User: The target is a DUF2087 domain-containing protein from Rhodobacterales.

Target sequence: MGTQLYLYKPETITRALQNLRAQIIRDGEPGLEHVEALLQLRGDNLGPVPRKAKYHFRRGKLRVAIFAALRSGPCTGPEVVMRVCEAHGLAYEAMYRSVYAQLGQMKKSGYVRHEGRVWLAP

Starting binder: GLEELKEKVEEFPEKSKGLSKKSKHLFKILFSLFKELVKQAKQQKGNEDDFEKLFNSFFQIAKYVLSKYS

Model: Every structure and binding outcome here is a computer prediction rather than a measurement.

User: The first trial changes the binder with E36→D in helix 2 and I61→M in helix 3. E36 forms a salt bridge with target R42, and I61 rests against target H34, V35 and L38. Is the predicted hold firmer?

Model: No, it is predicted to be less firm, so the starting design remains the baseline. No reliable pose emerges. Aspartate may fall short of R42, or flexible methionine may fit less well than isoleucine, but the trial cannot separate them.

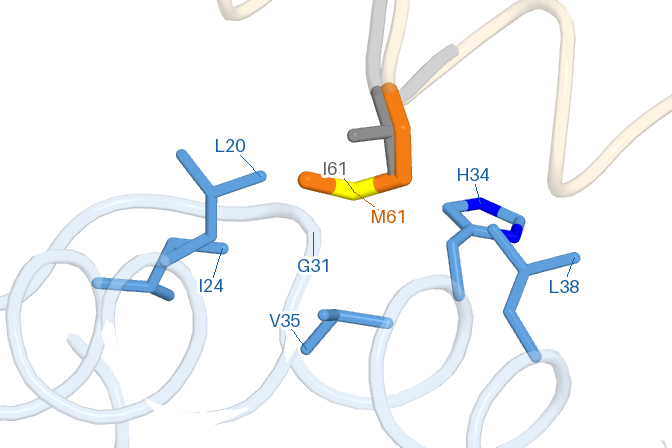
I61→M near target L20, I24, G31, H34, V35 and L38, with the old side chain gray, the new one orange and target residues blue. Throughout, dashed lines are the polar contacts of just the one model drawn; the text counts only contacts that most of the models share.

User: Binder Q40, in helix 2, grazes target L41. Does Q40→M make a stronger predicted partner?

Model: No, an equivalent one in the prediction, so the baseline stays. Methionine settles against L41, as suits a nonpolar side chain, but that contact apparently adds little.

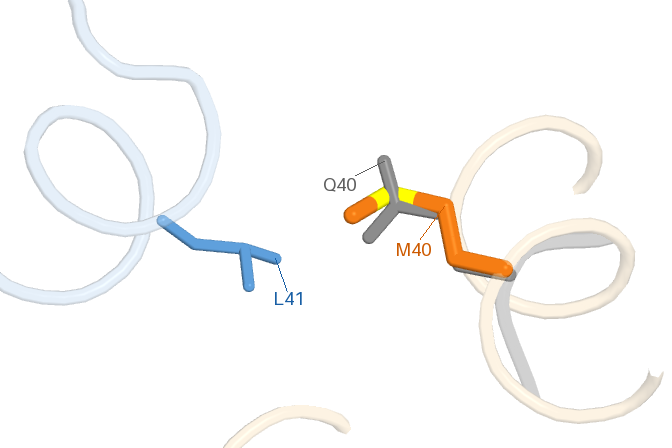
Q40→M beside target L41.

User: Binder N56, in helix 3, just brushes target H34. Would N56→K hurt binding?

Model: Yes, it is predicted to hurt badly, and is dropped. The binder has no dependable placement, and the faint original contact doesn't explain so large a loss.

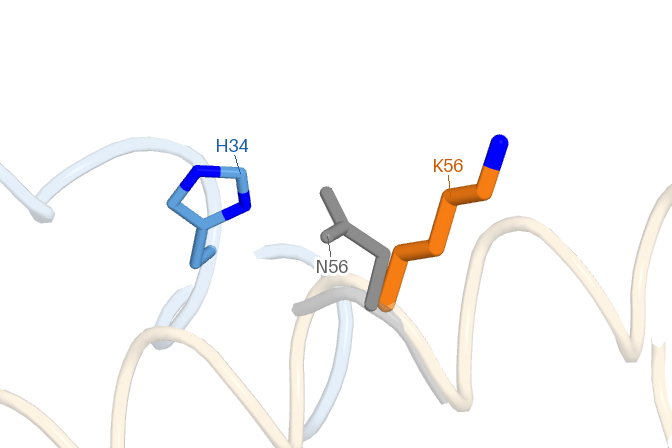
N56→K beside target H34.

User: Binder P13, in helix 1, has no consistent target contact. With P13→R, is binding predicted to drop?

Model: No, it is predicted to rise sharply, and this becomes the baseline. Arginine makes no lasting contact here either, while binder S32 gains one with target Y8 and binder I61 loses one with target L38. Proline lacks the backbone hydrogen that helices use for bonding, so replacing it may steady the fold.

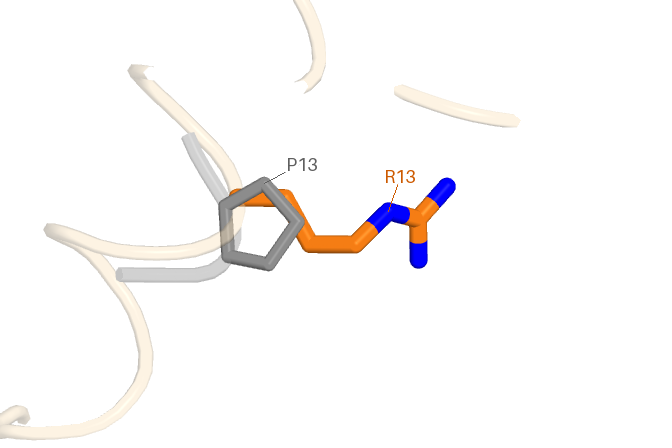
P13→R, with no target residue near enough to draw.

User: Binder I61 now lies against target H34 and V35. Would I61→N give a firmer hold?

Model: No, the predicted hold is far weaker, with no reliable pose, so isoleucine stays. Asparagine probably puts a polar amide where the target's helix favors a nonpolar side chain.

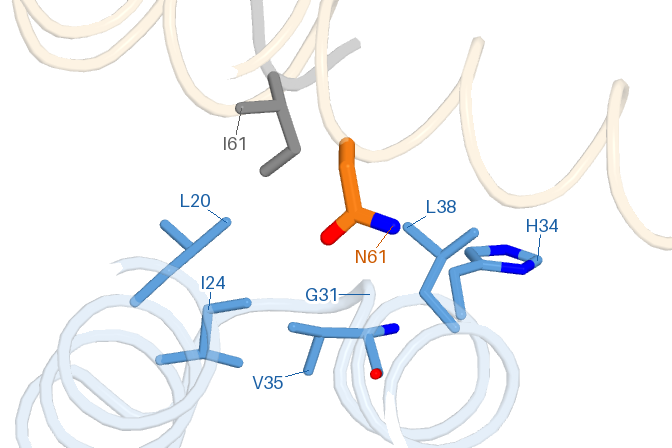
I61→N among target L20, I24, G31, H34, V35 and L38.

User: Next are L54→A and S67→R, both in binder helix 3. L54 sits against target A37 and L41, while S67 has no regular contact. Is this a stronger partner?

Model: Yes, it is predicted to be stronger, and both changes join P13→R in the baseline. Alanine only skims target L38 and L41, and arginine just reaches target E29. Less crowding at 54 or positive charge near that acidic loop could help, but neither change can be credited alone.

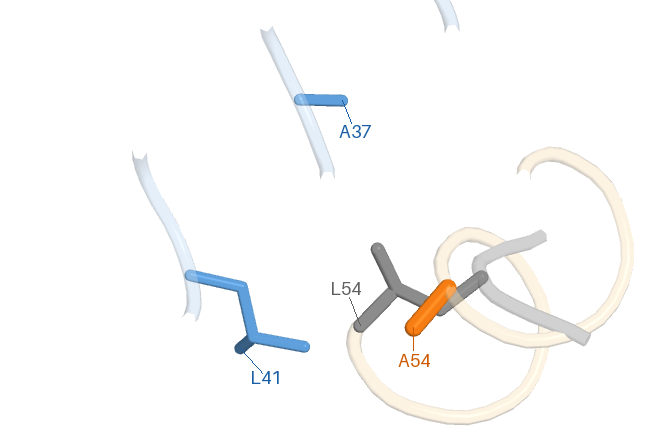
L54→A beside target A37 and L41.

User: Binder K28, in helix 2, leans on target Y8, and K53, in helix 3, has no consistent target contact. Would K28→R with K53→L hurt?

Model: Yes, the pair is predicted to hurt, and is set aside. Arginine still leans on Y8 and leucine finds no partner, so the contacts don't account for the loss.

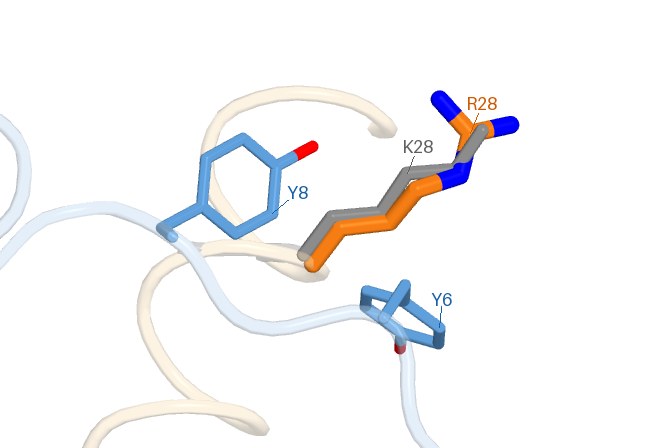
K28→R near target Y6 and Y8.

User: Suppose K28→R comes with V38→I, also in binder helix 2. K28 touches target Y8, and V38 has no lasting target contact. Is binding predicted to drop?

Model: No, it is predicted to stay level, and the baseline stands. Arginine touches both target Y6 and Y8, isoleucine stays off the interface, and binder Y64 loses its hydrogen bond to target Q23. Both changes preserve side-chain character, which may be why they are tolerated.

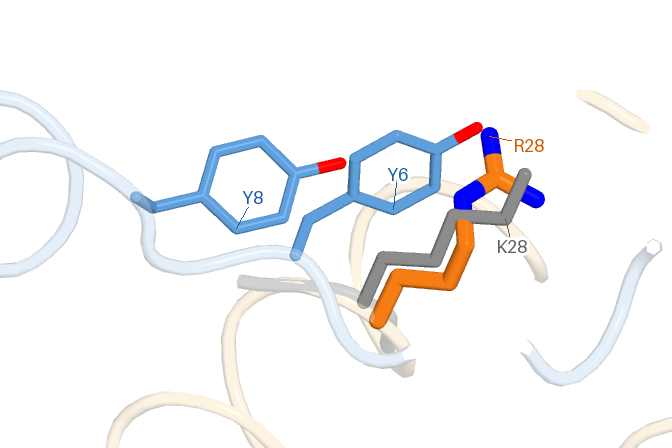
K28→R alongside target Y6 and Y8.

User: Binder L33, in helix 2, nestles against target I13 and L17, and Q60, in helix 3, against target H34. Would L33→A with Q60→E hold more firmly?

Model: No, much less firmly in the prediction, so neither is kept. Glutamate still meets H34, but alanine hardly reaches I13 and loses L17. Binder L37 gains contact with target L41, while hydrogen bonds from binder S32 to target Y8 and binder Y64 to target Q23 disappear. A gap in the hydrophobic packing is a likely cause, though the added charge may contribute.

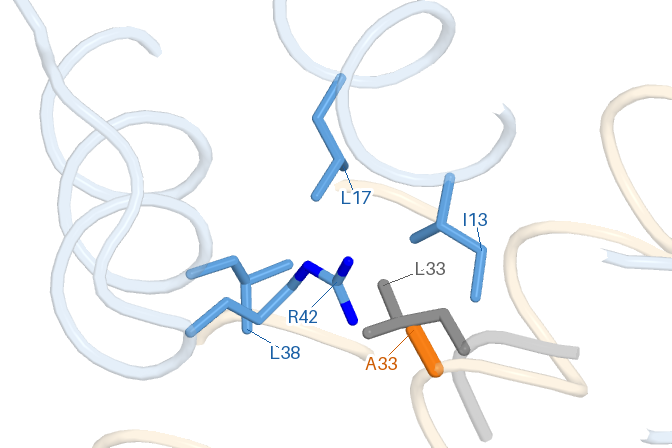
L33→A among target I13, L17, L38 and R42.

User: Binder K35, in helix 2, lightly touches target L7. Does K35→G make a stronger partner?

Model: No, the predicted partner is equivalent, and the baseline is unchanged. Glycine gives up the L7 contact, which was presumably too slight to matter.

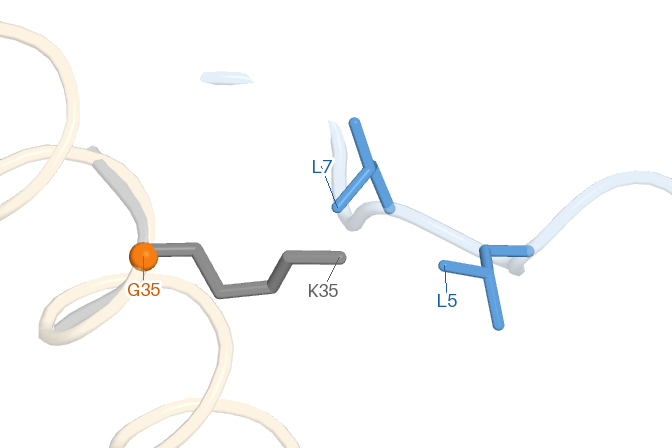
K35→G near target L5 and L7.

User: In the current baseline, binder N56 still brushes target H34. Would N56→K hurt here?

Model: No, it is predicted to have no real effect, and is not adopted. Lysine makes no steady contact. The same change was very costly in the starting design, so its effect seems to depend on the rest of the binder, which may now sit more securely.

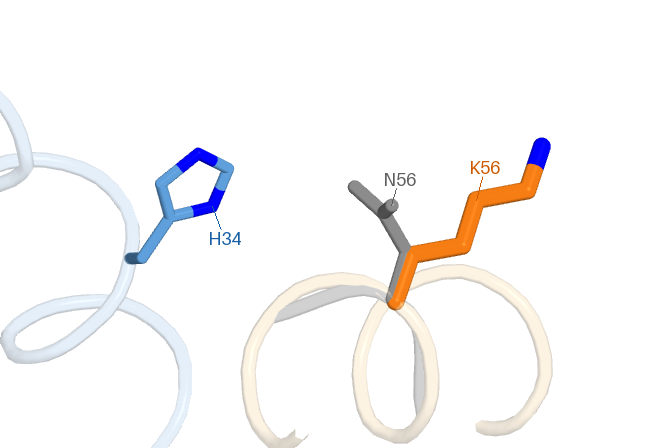
N56→K near target H34.

User: Take K28→R alone, where the binder's lysine rests on target Y8. Is binding predicted to drop?

Model: No, it is predicted to stay level, so lysine remains. Arginine keeps the Y8 contact, suggesting that either long, basic side chain can lie against the ring. That casts suspicion on K53→L in the earlier pairing.

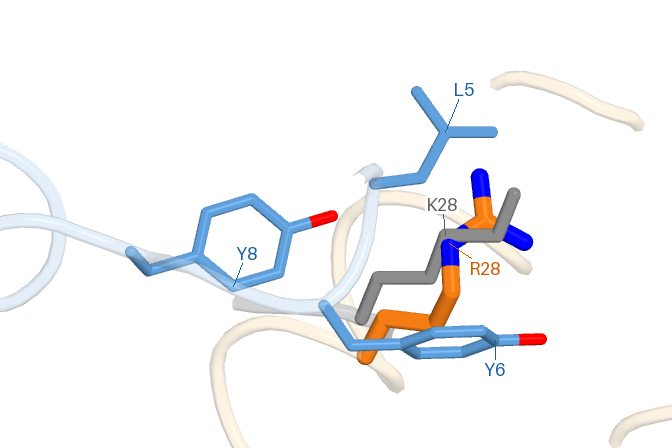
K28→R near target L5, Y6 and Y8.

User: Binder H25, in helix 2, lies against target Y8 and hydrogen-bonds to it, while K35 grazes target L7. Would H25→R with K35→G hold more firmly?

Model: No, about as firmly as before by prediction, and the baseline stays. Arginine only skims target Y8 and T12, and glycine has no steady contact. Since K35→G alone is also neutral, the histidine's hydrogen bond looks dispensable.

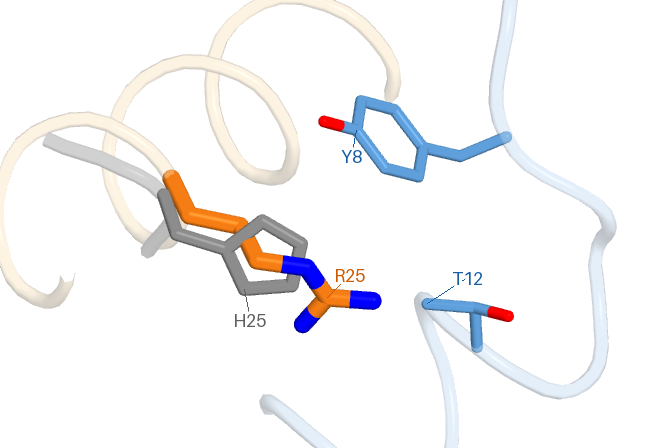
H25→R near target Y8 and T12.

User: In binder helix 2, I29 fits against target Y8, T12, I13 and A16. S32 touches target L7 and Y8 and hydrogen-bonds to the backbone of target Y6 and Y8. Do I29→W and S32→F make a stronger partner?

Model: No, a far weaker one is predicted, with no reliable pose, and both are discarded. Two large rings probably overfill a close-fitting surface, and phenylalanine cannot make serine's side-chain hydrogen bonds. How much each contributes is unknown.

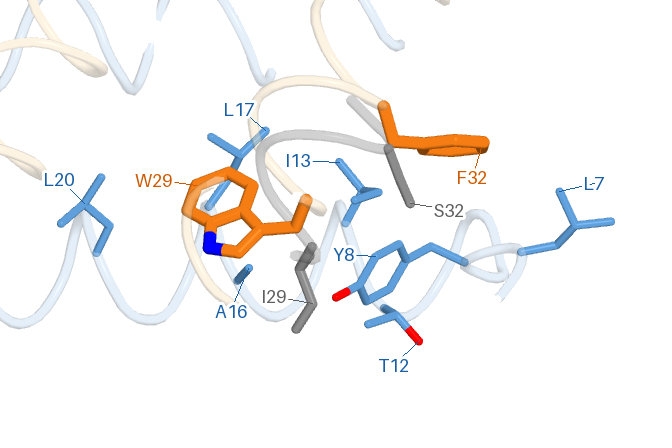
I29→W and S32→F among target L7, Y8, T12, I13, A16, L17 and L20.

User: In this baseline, binder R13 rests on target T3, and L26, in helix 2, makes slight contact with target A16 and L20. Would R13→S with L26→F hurt?

Model: Yes, it is predicted to hurt, so the baseline stands. Serine loses T3, while phenylalanine sits more fully on A16 and L20. Binder Y64 gains contact with L20 but loses its hydrogen bond to target Q23. The ring may displace its neighbors, or serine may support helix 1 less well than arginine.

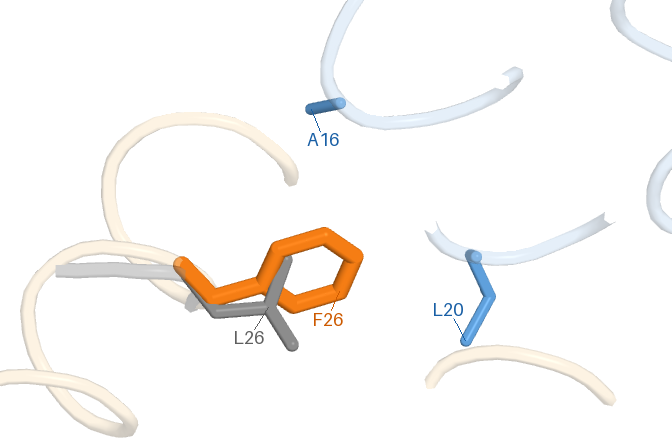
L26→F near target A16 and L20, with the old binder laid onto the new pose.

User: Now take K53→L alone, at a binder position with no regular target contact. Is binding predicted to drop?

Model: Yes, it is predicted to drop, so lysine stays. Leucine makes no steady contact either, leaving the interface with no explanation to offer. The binder may benefit from a charged residue here, and this change probably explains the loss when it was paired with K28→R.

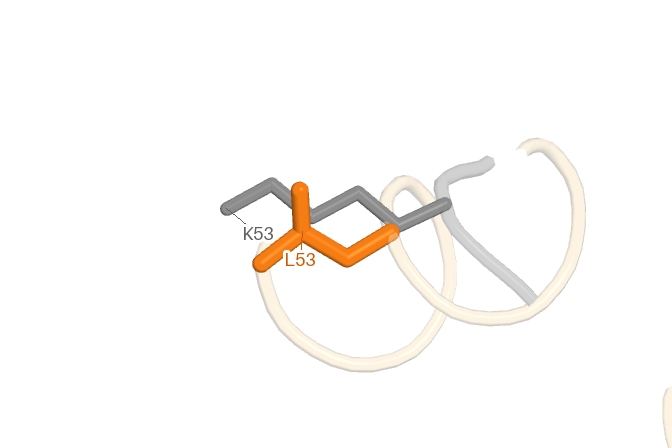
K53→L, with no target residue near enough to draw.

User: Binder F58, in helix 3, only just meets target L38. Would F58→A hold more firmly?

Model: No, the predicted hold is less firm, and phenylalanine is retained. Both the alanine and binder L33 now lie against L38, so closer contact is not enough. The ring may brace the binder's own core.

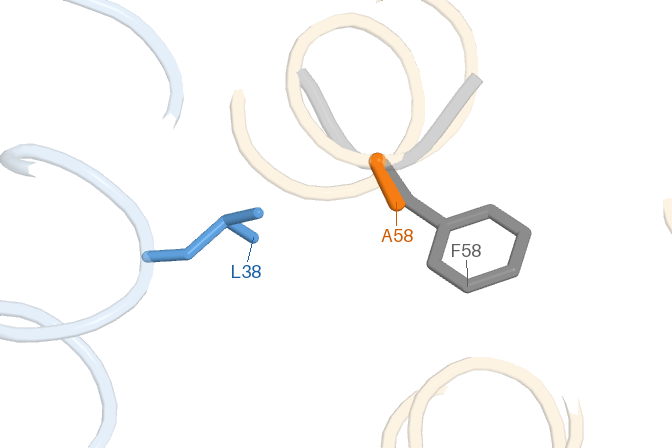
F58→A beside target L38.

User: Binder Y64, in helix 3, lies against target I24 and E29 and hydrogen-bonds to target Q23 and E29. Binder R13 touches target T3. Do R13→Q and Y64→E make a stronger partner?

Model: No, a weaker one is predicted, and neither carries forward. Glutamine merely brushes target L5, and glutamate target P30. Binder I61 gains contact with target G31, and binder K68 with E29. Losing the ring and putting negative charge near an acidic loop plausibly costs binding, though R13→Q may share the blame.

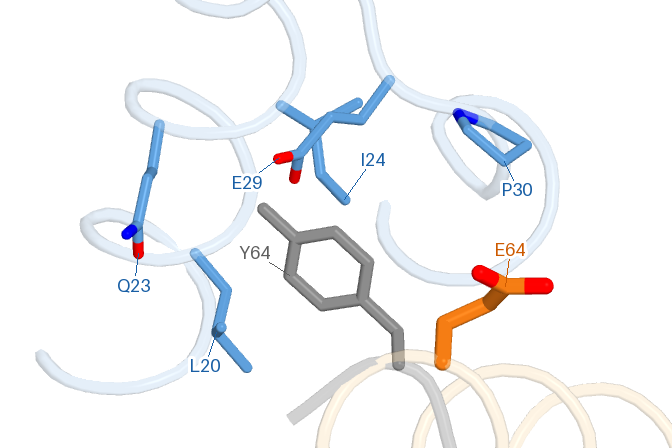
Y64→E among target L20, Q23, I24, E29 and P30.

User: Binder L37, in helix 2, skims target L38 and L41, while Y64 has those contacts with target Q23, I24 and E29. Would L37→V with Y64→H hurt?

Model: Yes, it is predicted to hurt greatly, leaving the baseline in place. Valine just reaches L41, and histidine keeps I24 and E29 but not Q23. Binder L33 picks up target L38 and R42, yet binder I29 loses target T12, V65 loses target L20, and S32 loses its hydrogen bond to target Y8. The two smaller residues may shift how the helices sit, and their effects cannot be separated.

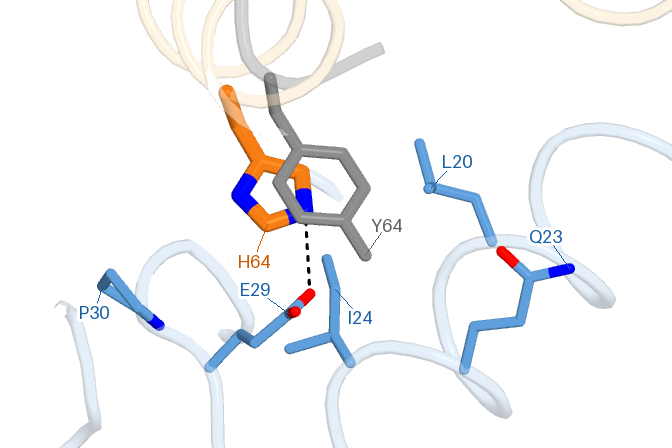
Y64→H among target L20, Q23, I24, E29 and P30.

User: Which design is best overall, and what does this target want?

Model: The best carries P13→R, L54→A and S67→R. It is predicted to bind far better than the start, with a confidently modelled interface.

Final sequence: GLEELKEKVEEFREKSKGLSKKSKHLFKILFSLFKELVKQAKQQKGNEDDFEKAFNSFFQIAKYVLRKYS

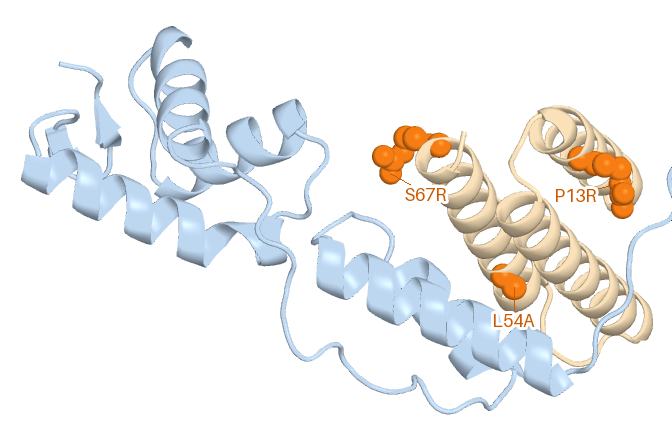
The whole final complex, with the target pale blue, the binder pale orange and side chains that differ from the start as orange spheres.

The predictions favor medium-sized nonpolar side chains on binder helices 2 and 3: I29 against target Y8, T12, I13 and A16, L33 against I13 and L17, I61 against H34, V35 and L38, and V65 against L20. Small, polar S32 suits the target backbone at Y6 and Y8, and Y64 offers both a ring for target I24 and hydrogen bonds to Q23 and E29. Of these binder positions, only 61 is tested alone.

Around them, the modelled interface pairs binder E36 with target R42 and binder K68 with target D27 and E29, while binder S57 and Y69 hydrogen-bond to target H34 and Q23. Binder positions 25, 28 and 35 tolerate the changes tried.

The predictions also favor arginine over proline at binder position 13, and keeping K53 and F58 despite their minimal target contact. They argue against asparagine at 61 and, from paired changes, against large rings at 29 and 32, alanine at 33 and replacing the tyrosine at 64.